# Tuning a nanobody against a cyanobacterial ubiquitin-like domain

The starting design is a nanobody that rests all three CDR loops on its target, a ubiquitin-like domain-containing protein from Cyanophyceae, covering a helix and the neighbouring strands and loops.

Target: METIKVTVRTVDGNFKKTTDVPGDMLIEDFQEQAQELANLSSVPCHLLLSLDKTTKILQGNDTFQGAGIQPGSLLTLTPNAEGGY

Starting nanobody: EVQLVESGGGLVQPGGSLRLSCAASGFRVNFFSMSWVRQAPGKGLEWIGRIVHLDLLAYNPSLKSLVTISRDNSKNTLYLQMNSLRAEDTATYYCARAYRSSIKRPGELSYLDYWGQGTTVTVSS

This is the structural model for those sequences.
């Protein structure tokens, strides 16, 4: 089974974890678990992928492989604006 | 090929302890949500607990004080430790893999796509 090593963190830096993720894992399943570990389970968030010159908002219905996440990628949990705006 | 093989069942006296093992092949236990489920004779399935990819645990509230789930990634094996066993814990115990790792409905059995054959625990004087 192929895995992708990633680091997930919160914007404030209080949570950071490096782990190997199966390429076929759904992003929303990983994000739910990461939010629970970061004590953000009740907070709507985006999961952001850092790229060289930009940031991509990951879609929960994609897989890690399907979203093009590369080994060594940095993912950031970012709380949404209140009320969805 | 995905396979799960439970072992460690047997006869145990009330108040005793037992550790069940679930040896997995064809996948890595640390990359999936893994559950333990039991079925007492003549009863329906009862979810015991699960561990997800990032090591978050959830247990059936009625069993939480009696059971502990762990895994040994180097042996690709899931464990169920049971303590203070009573006759009502007599059951066939199964391990199962979920096809997704959602934590929002921890007792949801419909996500469990691969099951072992089960190992029987009998608690009897």
């Amino acid at each position: 089974m192929e895995t992708i090593k990633v680091t997930v963190r919160t914007v404030d830096g209080n949570f950071k974890k490096t782990t190997d993720v199966p390429g076929d894992m759904l992003i929303e399943d990983f994000q739910e678990q990461a939010q629970e570990l970061a004590n953000l389970s009740s907070v709507p968030c985006h999961l952001l992928l850092s790229l060289d010159k930009t940031t991509k908002i990951l879609q929960g219905n994609d897989t890690f492989q399907g979203a093009g996440i590369q080994p060594g990628s940095l993912l950031t949990l970012t709380p949404n604006a209140e009320g969805g705006y | 090929e995905v396979q799960l093989v439970e072992s460690g069942g047997g006869l145990v006296q009330p108040g005793g302890s037992l550790r069940l093992s679930c040896a997995a092949s064809g996948f890595r236990v640390n990359f999936f949500s893994m559950s333990w489920v039991r079925q007492a004779p003549g009863k329906g399935l009862e979810w015991i607990g699960r561990i997800v990819h990032l090591d978050l645990l959830a247990y059936n509230p009625s069993l939480k004080s009696l059971v502990t789930i762990s895994r040994d990634n180097s042996k690709n094996t899931l464990y169920l430790q049971m303590n203070s066993l009573r006759a009502e814990d007599t059951a066939t115990y199964y391990c199962a893999r979920a096809y997704r790792s959602s934590i929002k409905r921890p007792g949801e059995l419909s996500y469990l796509d691969y099951w072992g054959q089960g190992t029987t625990v009998t608690v009897s004087s």

Numbering is sequential along each chain, without an antibody scheme. In CDR1, F31 and F32 lie near the target's N-terminus. In CDR2, V52, H53, L54 and L56 gather around target Q33, with L54 reaching between strand and helix. CDR3 residues R100 to K104 follow the helix's acidic face, formed by target E28, D29, E32 and E36.

All structures and outcomes here come from computed predictions, not from measurements. Each mutant is made from the best design so far, the incumbent, and compared with it.

## 1. F31D/F32W

What happens when CDR1's phenylalanines become aspartate and tryptophan?

Result: The predicted effect of F31D/F32W is negative. D31 keeps target P22 but loses T3 and D20, while W32 trades target M1 for P22 and D24. A carboxylate may be unwelcome beside target D20, though either mutation could be responsible.

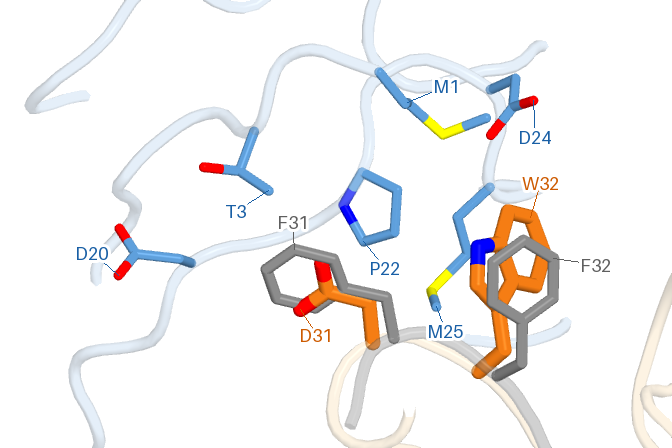
F31D/F32W near target M1, D20, P22 and D24, with old side chains gray, new ones orange and target residues blue. Only one of the repeated predictions is pictured each time, with dashes for its possible hydrogen bonds; the text counts only contacts that most of the models share.

## 2. F31L/I103L

Can leucine stand in at both 31 and 103?

Result: F31L/I103L comes out about level, and the incumbent stays. L31 touches target T3, D20 and P22 as phenylalanine did, and L103 preserves isoleucine's helix contacts. Both sites seem to tolerate another hydrophobic shape.

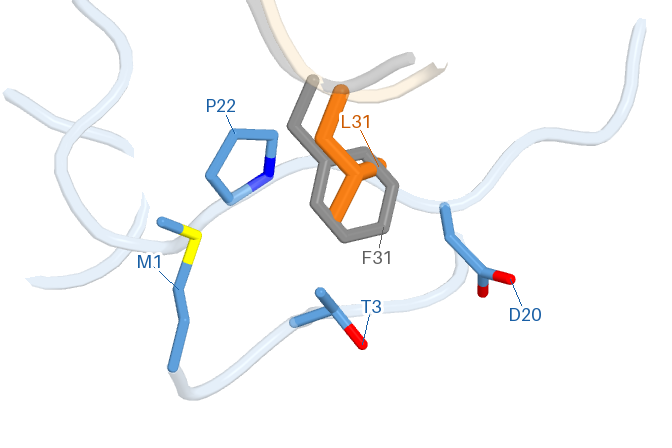
F31L beside target T3, D20 and P22.

## 3. H53D/S102N

How do aspartate at 53 and asparagine at 102 fare?

Result: With H53D/S102N, the modelled interface deteriorates sharply. H53 hydrogen-bonded to target Q33 and the backbone of D20, and S102 to target E32. The mutant cannot be placed reliably, so repulsion between D53 and this acidic surface is only a possibility.

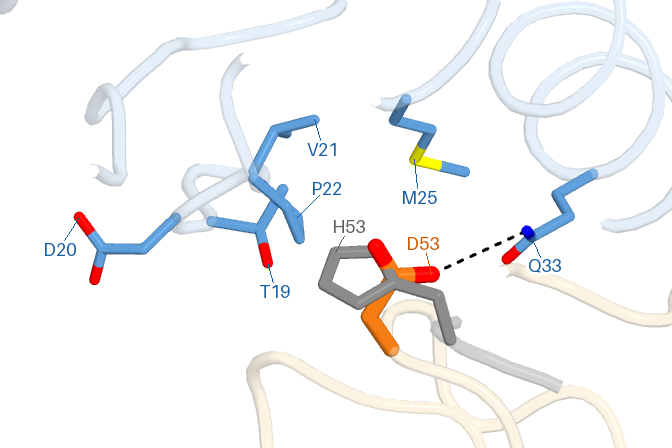
H53D among target D20, M25 and Q33.

## 4. H53T/S101K

What about threonine at 53 with lysine at 101?

Result: H53T/S101K falls far behind in the prediction. Both original residues used their backbones to bond with target Q33. The new side chains might disturb that arrangement, but there is no dependable structure to show it.

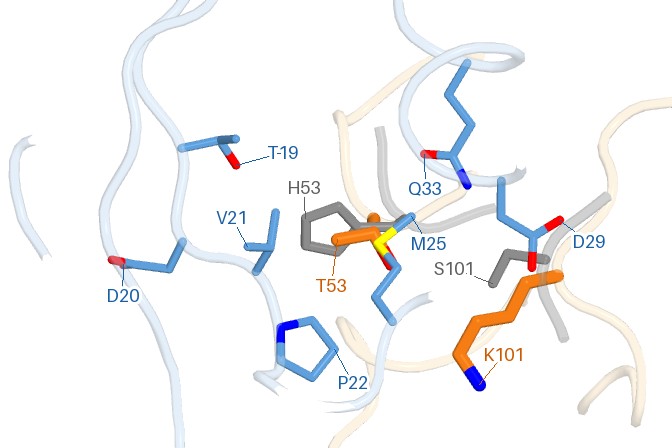
H53T/S101K with target D20, M25, D29 and Q33.

## 5. R100N

Does it matter if arginine 100 becomes asparagine?

Result: R100N is predicted to weaken binding. Arginine lay against target L26 and formed salt bridges with E28 and D29; the short, neutral asparagine only grazes D29. Binder L54 also loses target L37. The missing charge pairs are the likeliest cause.

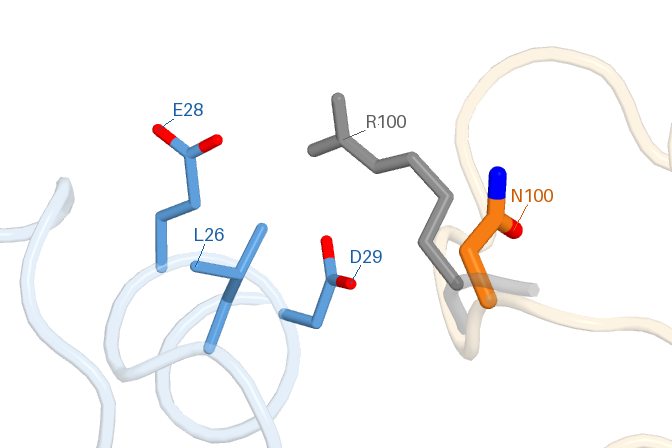
R100N facing target L26, E28 and D29.

## 6. K104R

What follows from exchanging one positive residue for another at 104?

Result: K104R leaves the prediction essentially unchanged, so lysine stays. Arginine keeps the contact with target E32 and adds a salt bridge to it. An extra ion pair need not help, perhaps because both charges must shed water to form it.

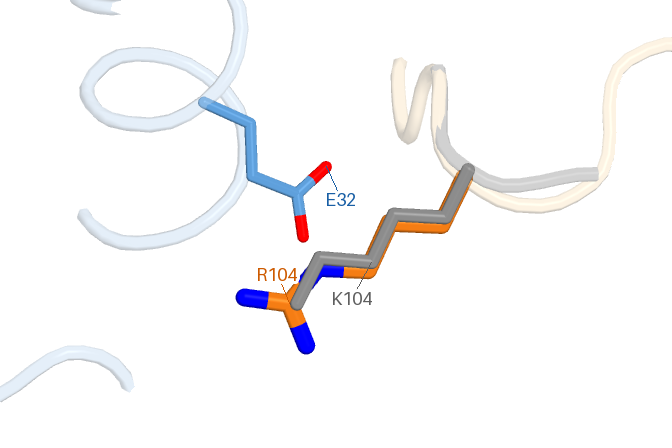
K104R next to target E32.

## 7. L56F/S101Y

How does the interface respond to aromatic rings at 56 and 101?

Result: L56F/S101Y has a strongly negative predicted effect. L56 rested on target Q33, E36 and L37, and the S101 backbone bonded to target D29 and Q33. No convincing arrangement emerges for the mutant; either ring could be crowding the helix.

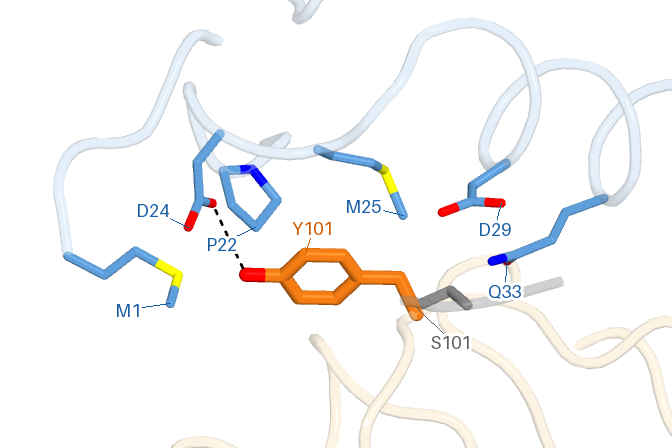
S101Y near target M25, D29 and Q33.

## 8. F31L/L56I

What if leucine at 31 is paired with isoleucine at 56?

Result: The modelled interface improves, and F31L/L56I becomes the incumbent. L31 still meets target T3, D20 and P22, and I56 still meets target Q33, E36 and L37. These unchanged contacts do not explain the gain, and neither mutation is tested alone.

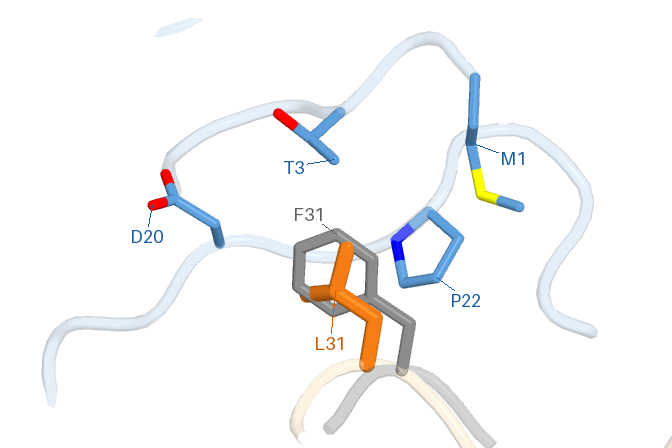
F31L against target T3, D20 and P22.

## 9. F32V/V52L

Suppose position 32 shrinks to valine while 52 grows to leucine?

Result: F32V/V52L comes out behind in the prediction. V32 lets go of target M1 and finds no lasting partner, while L52 touches only target Q33, as valine did. Binder I103 also loses its backbone hydrogen bond to target E32, so the losses appear uncompensated.

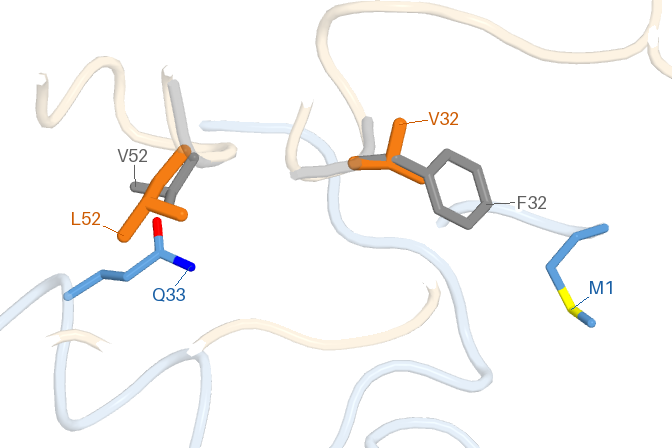
F32V/V52L with target M1 and Q33.

## 10. L54E/I103T

What do polar residues, glutamate at 54 and threonine at 103, bring?

Result: L54E/I103T is predicted to weaken binding greatly. L54 nestled among target K17, T19, F30, Q33, A34 and L37, and I103 lay on the helix. The mutant's placement is uncertain, but burying a carboxylate in that largely nonpolar pocket would probably be costly.

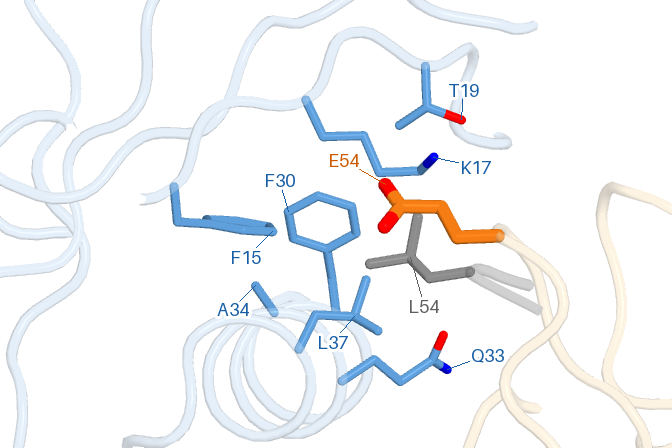
L54E, laid onto the incumbent's pose, among target K17, F30, A34 and L37.

## 11. F32Y/S101Q

How do tyrosine at 32 and glutamine at 101 compare?

Result: The predicted effect is positive, and F32Y/S101Q is carried forward. Y32 shifts from target M1 to P22. Q101 reaches target M25 while its backbone bonds to D29 and Q33. Elsewhere, binder H53 gains target M25, and S102 and K104 engage target E32, although L31 loses target D20 and R100 some packing against target D29. The benefit could come from either mutation or both.

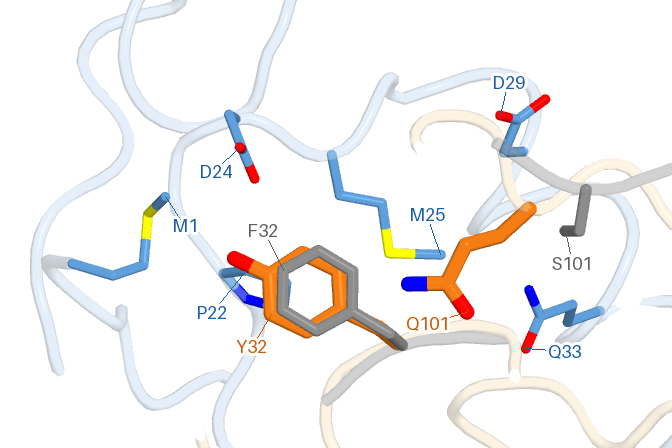
F32Y/S101Q around target M1, P22, M25, D29 and Q33.

## 12. R100N

What does asparagine at 100 do in this background?

Result: R100N makes the modelled interface deteriorate severely. The contact with target L26 and the salt bridges to E28 and D29 vanish again. Binder K104 gains a salt bridge to target E32, apparently a poor substitute, which suggests that where a charge sits matters.

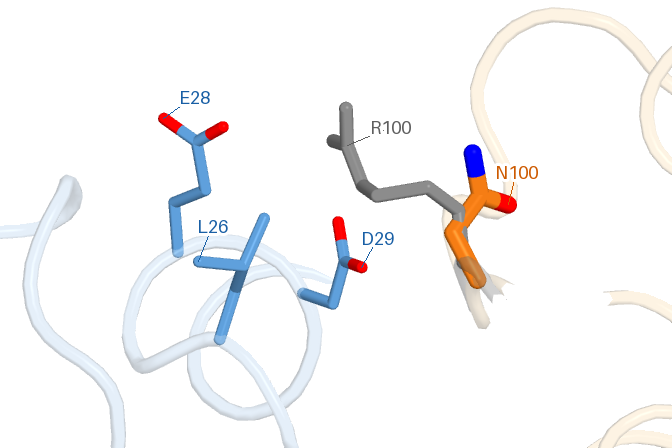
R100N beside target L26, E28 and D29.

## 13. H53F

Can phenylalanine take over from histidine 53?

Result: H53F roughly ties in the prediction and is not kept. Histidine's hydrogen bonds to target T19 and D20 give way to broad packing, including V21, M25 and F30, and a backbone bond to Q33. Binder L54 loses target T19. Gains and losses may cancel.

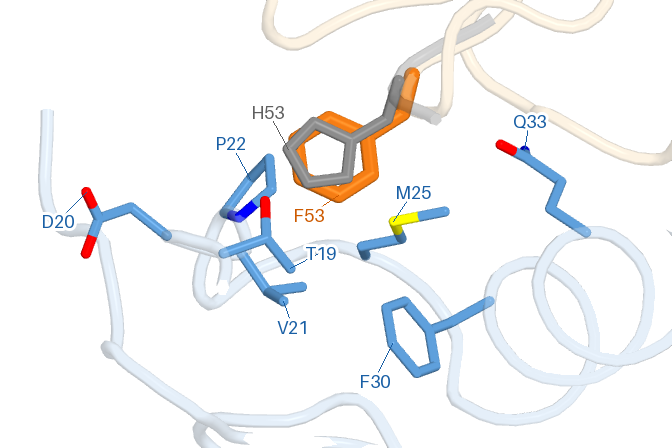
H53F among target T19, D20, V21, M25 and F30.

## 14. H53L

And what of leucine at the same position?

Result: H53L is predicted to strengthen binding and joins the incumbent. L53 settles against target V21, M25 and F30 and bonds to Q33 through its backbone, while binder L31 swaps target T3 for D20. Leucine may suit this hydrophobic patch because, unlike phenylalanine, it leaves L54's contacts intact.

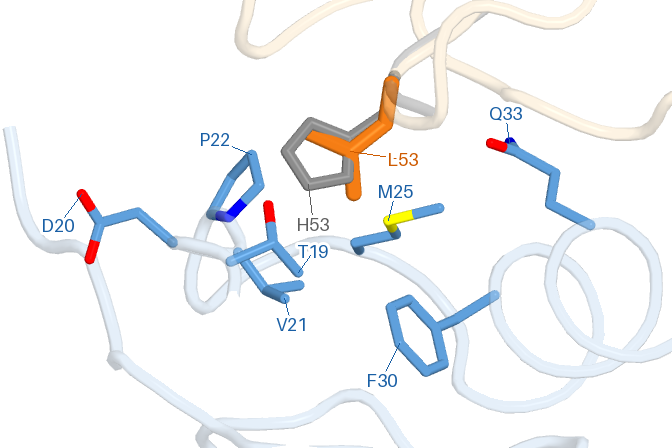
H53L among target V21, M25, F30 and Q33.

## 15. L54Q/I103R

What happens with glutamine at 54 and arginine at 103?

Result: L54Q/I103R lands far behind in the prediction. L54 filled its pocket and I103 lay along target E32, Q33 and E36, but the mutant yields no trustworthy placement. Even an uncharged polar group may fit poorly at 54, though arginine could share the blame.

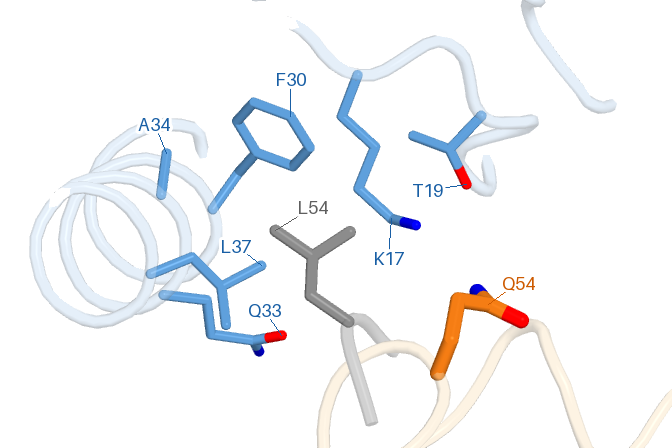
L54Q, laid onto the incumbent's pose, with target T19, F30, A34 and L37.

## 16. Q101E/I103L

How does glutamate at 101 combine with leucine at 103?

Result: The predicted effect of Q101E/I103L is strongly negative. E101 loses target M25 and the backbone bonds to D29 and Q33, and binder Y32, R100 and S102 each shed a contact. L103 retains isoleucine's contacts, so suspicion falls on the new negative charge near target D29 and E32.

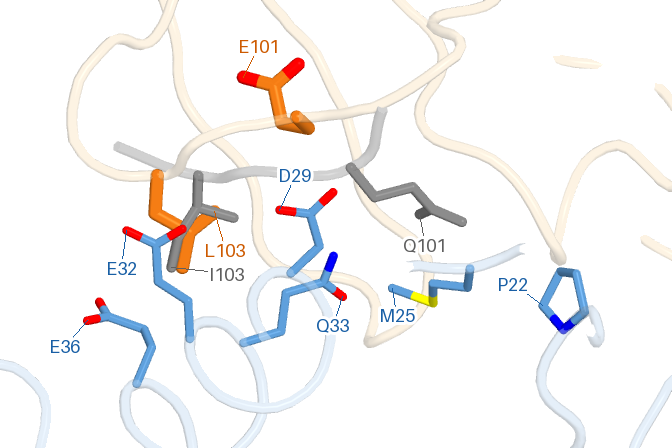
Q101E/I103L along target M25, D29, E32, Q33 and E36.

## 17. Y32I/L54V

Will isoleucine at 32 and valine at 54 change the picture?

Result: The modelled interface deteriorates greatly with Y32I/L54V. I32 holds neither target M1 nor P22, both touched by tyrosine in the incumbent, and V54 no longer reaches target T19, F30 or A34. Binder L31 trades target D20 and P22 for T3. Both replacements seem too short.

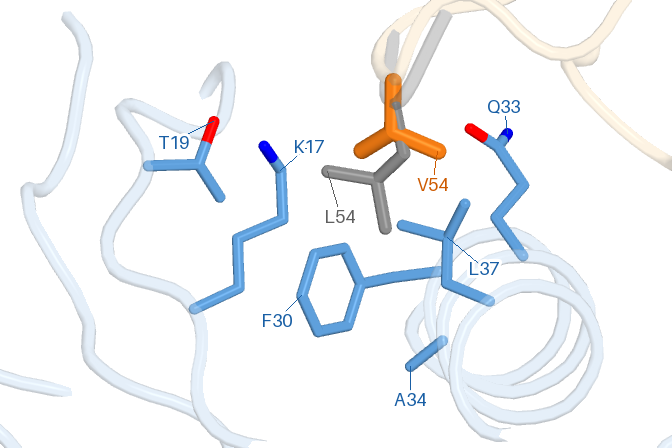
L54V facing target K17, T19, F30, A34 and L37.

## 18. L53I/Q101N

What about two close relatives, isoleucine at 53 and asparagine at 101?

Result: L53I/Q101N is expected to weaken binding. I53 keeps only target M25, and N101 loses the backbone bond to target D29. Binder Y32 releases target P22, and S102 and I103 lose hydrogen bonds to target E32. Branching at 53, length at 101 or both probably matter.

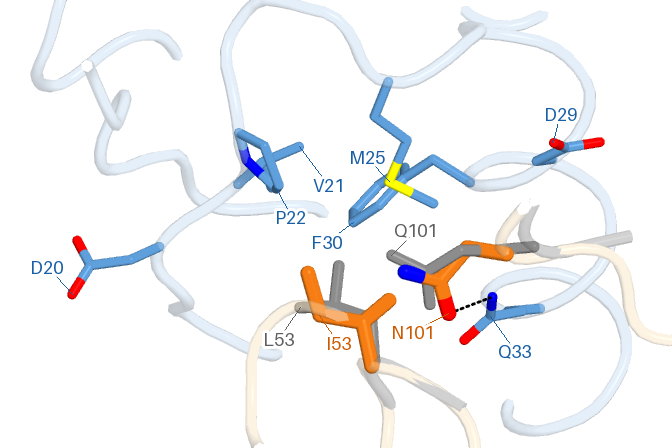
L53I/Q101N with target V21, M25, D29, F30 and Q33.

## 19. L31V/S102T

How do valine at 31 and threonine at 102 perform?

Result: The predicted effect of L31V/S102T is about neutral, and the incumbent stands. V31 keeps target P22 and exchanges D20 for T3, while binder R28 forms a salt bridge with target D20. T102 reproduces serine's hydrogen bonds, consistent with its retained hydroxyl.

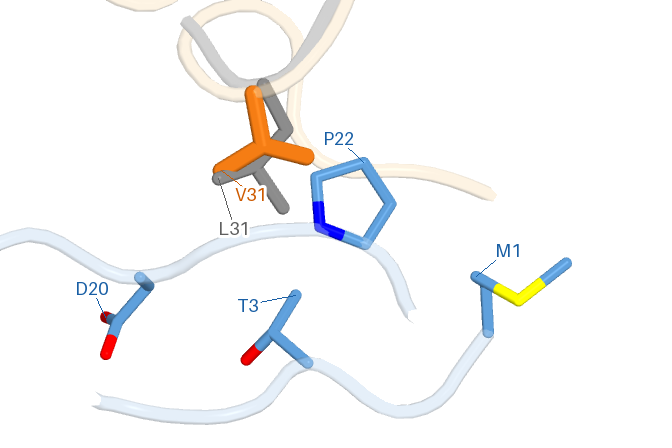
L31V near target T3, D20 and P22.

## What the target asks of a binder

The best design of the series carries F31L/F32Y/H53L/L56I/S101Q. It comes out far ahead of the start in the prediction, with a confidently modelled interface.

Final nanobody: EVQLVESGGGLVQPGGSLRLSCAASGFRVNLYSMSWVRQAPGKGLEWIGRIVLLDILAYNPSLKSLVTISRDNSKNTLYLQMNSLRAEDTATYYCARAYRQSIKRPGELSYLDYWGQGTTVTVSS

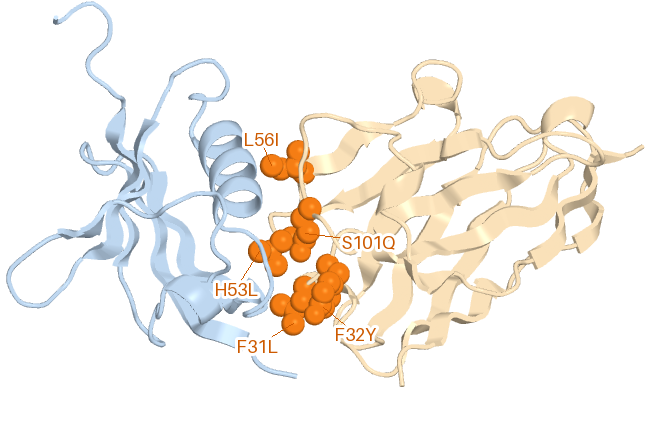
The whole final complex, with the target pale blue, the binder pale orange and side chains that differ from the start as orange spheres.

The predictions favor a hydrophobic centre in CDR2: leucine at 53 against target V21, M25 and F30, leucine at 54 between strand and helix, and an aliphatic residue such as isoleucine at 56. In CDR1, they accept several hydrophobic residues at 31 and lean toward tyrosine or phenylalanine at 32.

Along the acidic helix, they favor arginine at 100 to pair with target E28 and D29, glutamine at 101 to reach target M25, a small hydroxyl-bearing residue at 102, and isoleucine or leucine at 103. Lysine and arginine serve about equally at 104.

The clearest thing to avoid is losing the salt bridges of binder R100. Paired mutations also argue, less directly, against acidic residues at 31, 53 or 101, lysine or tyrosine at 101, small aliphatic residues at 32, and polar or shortened side chains at 54.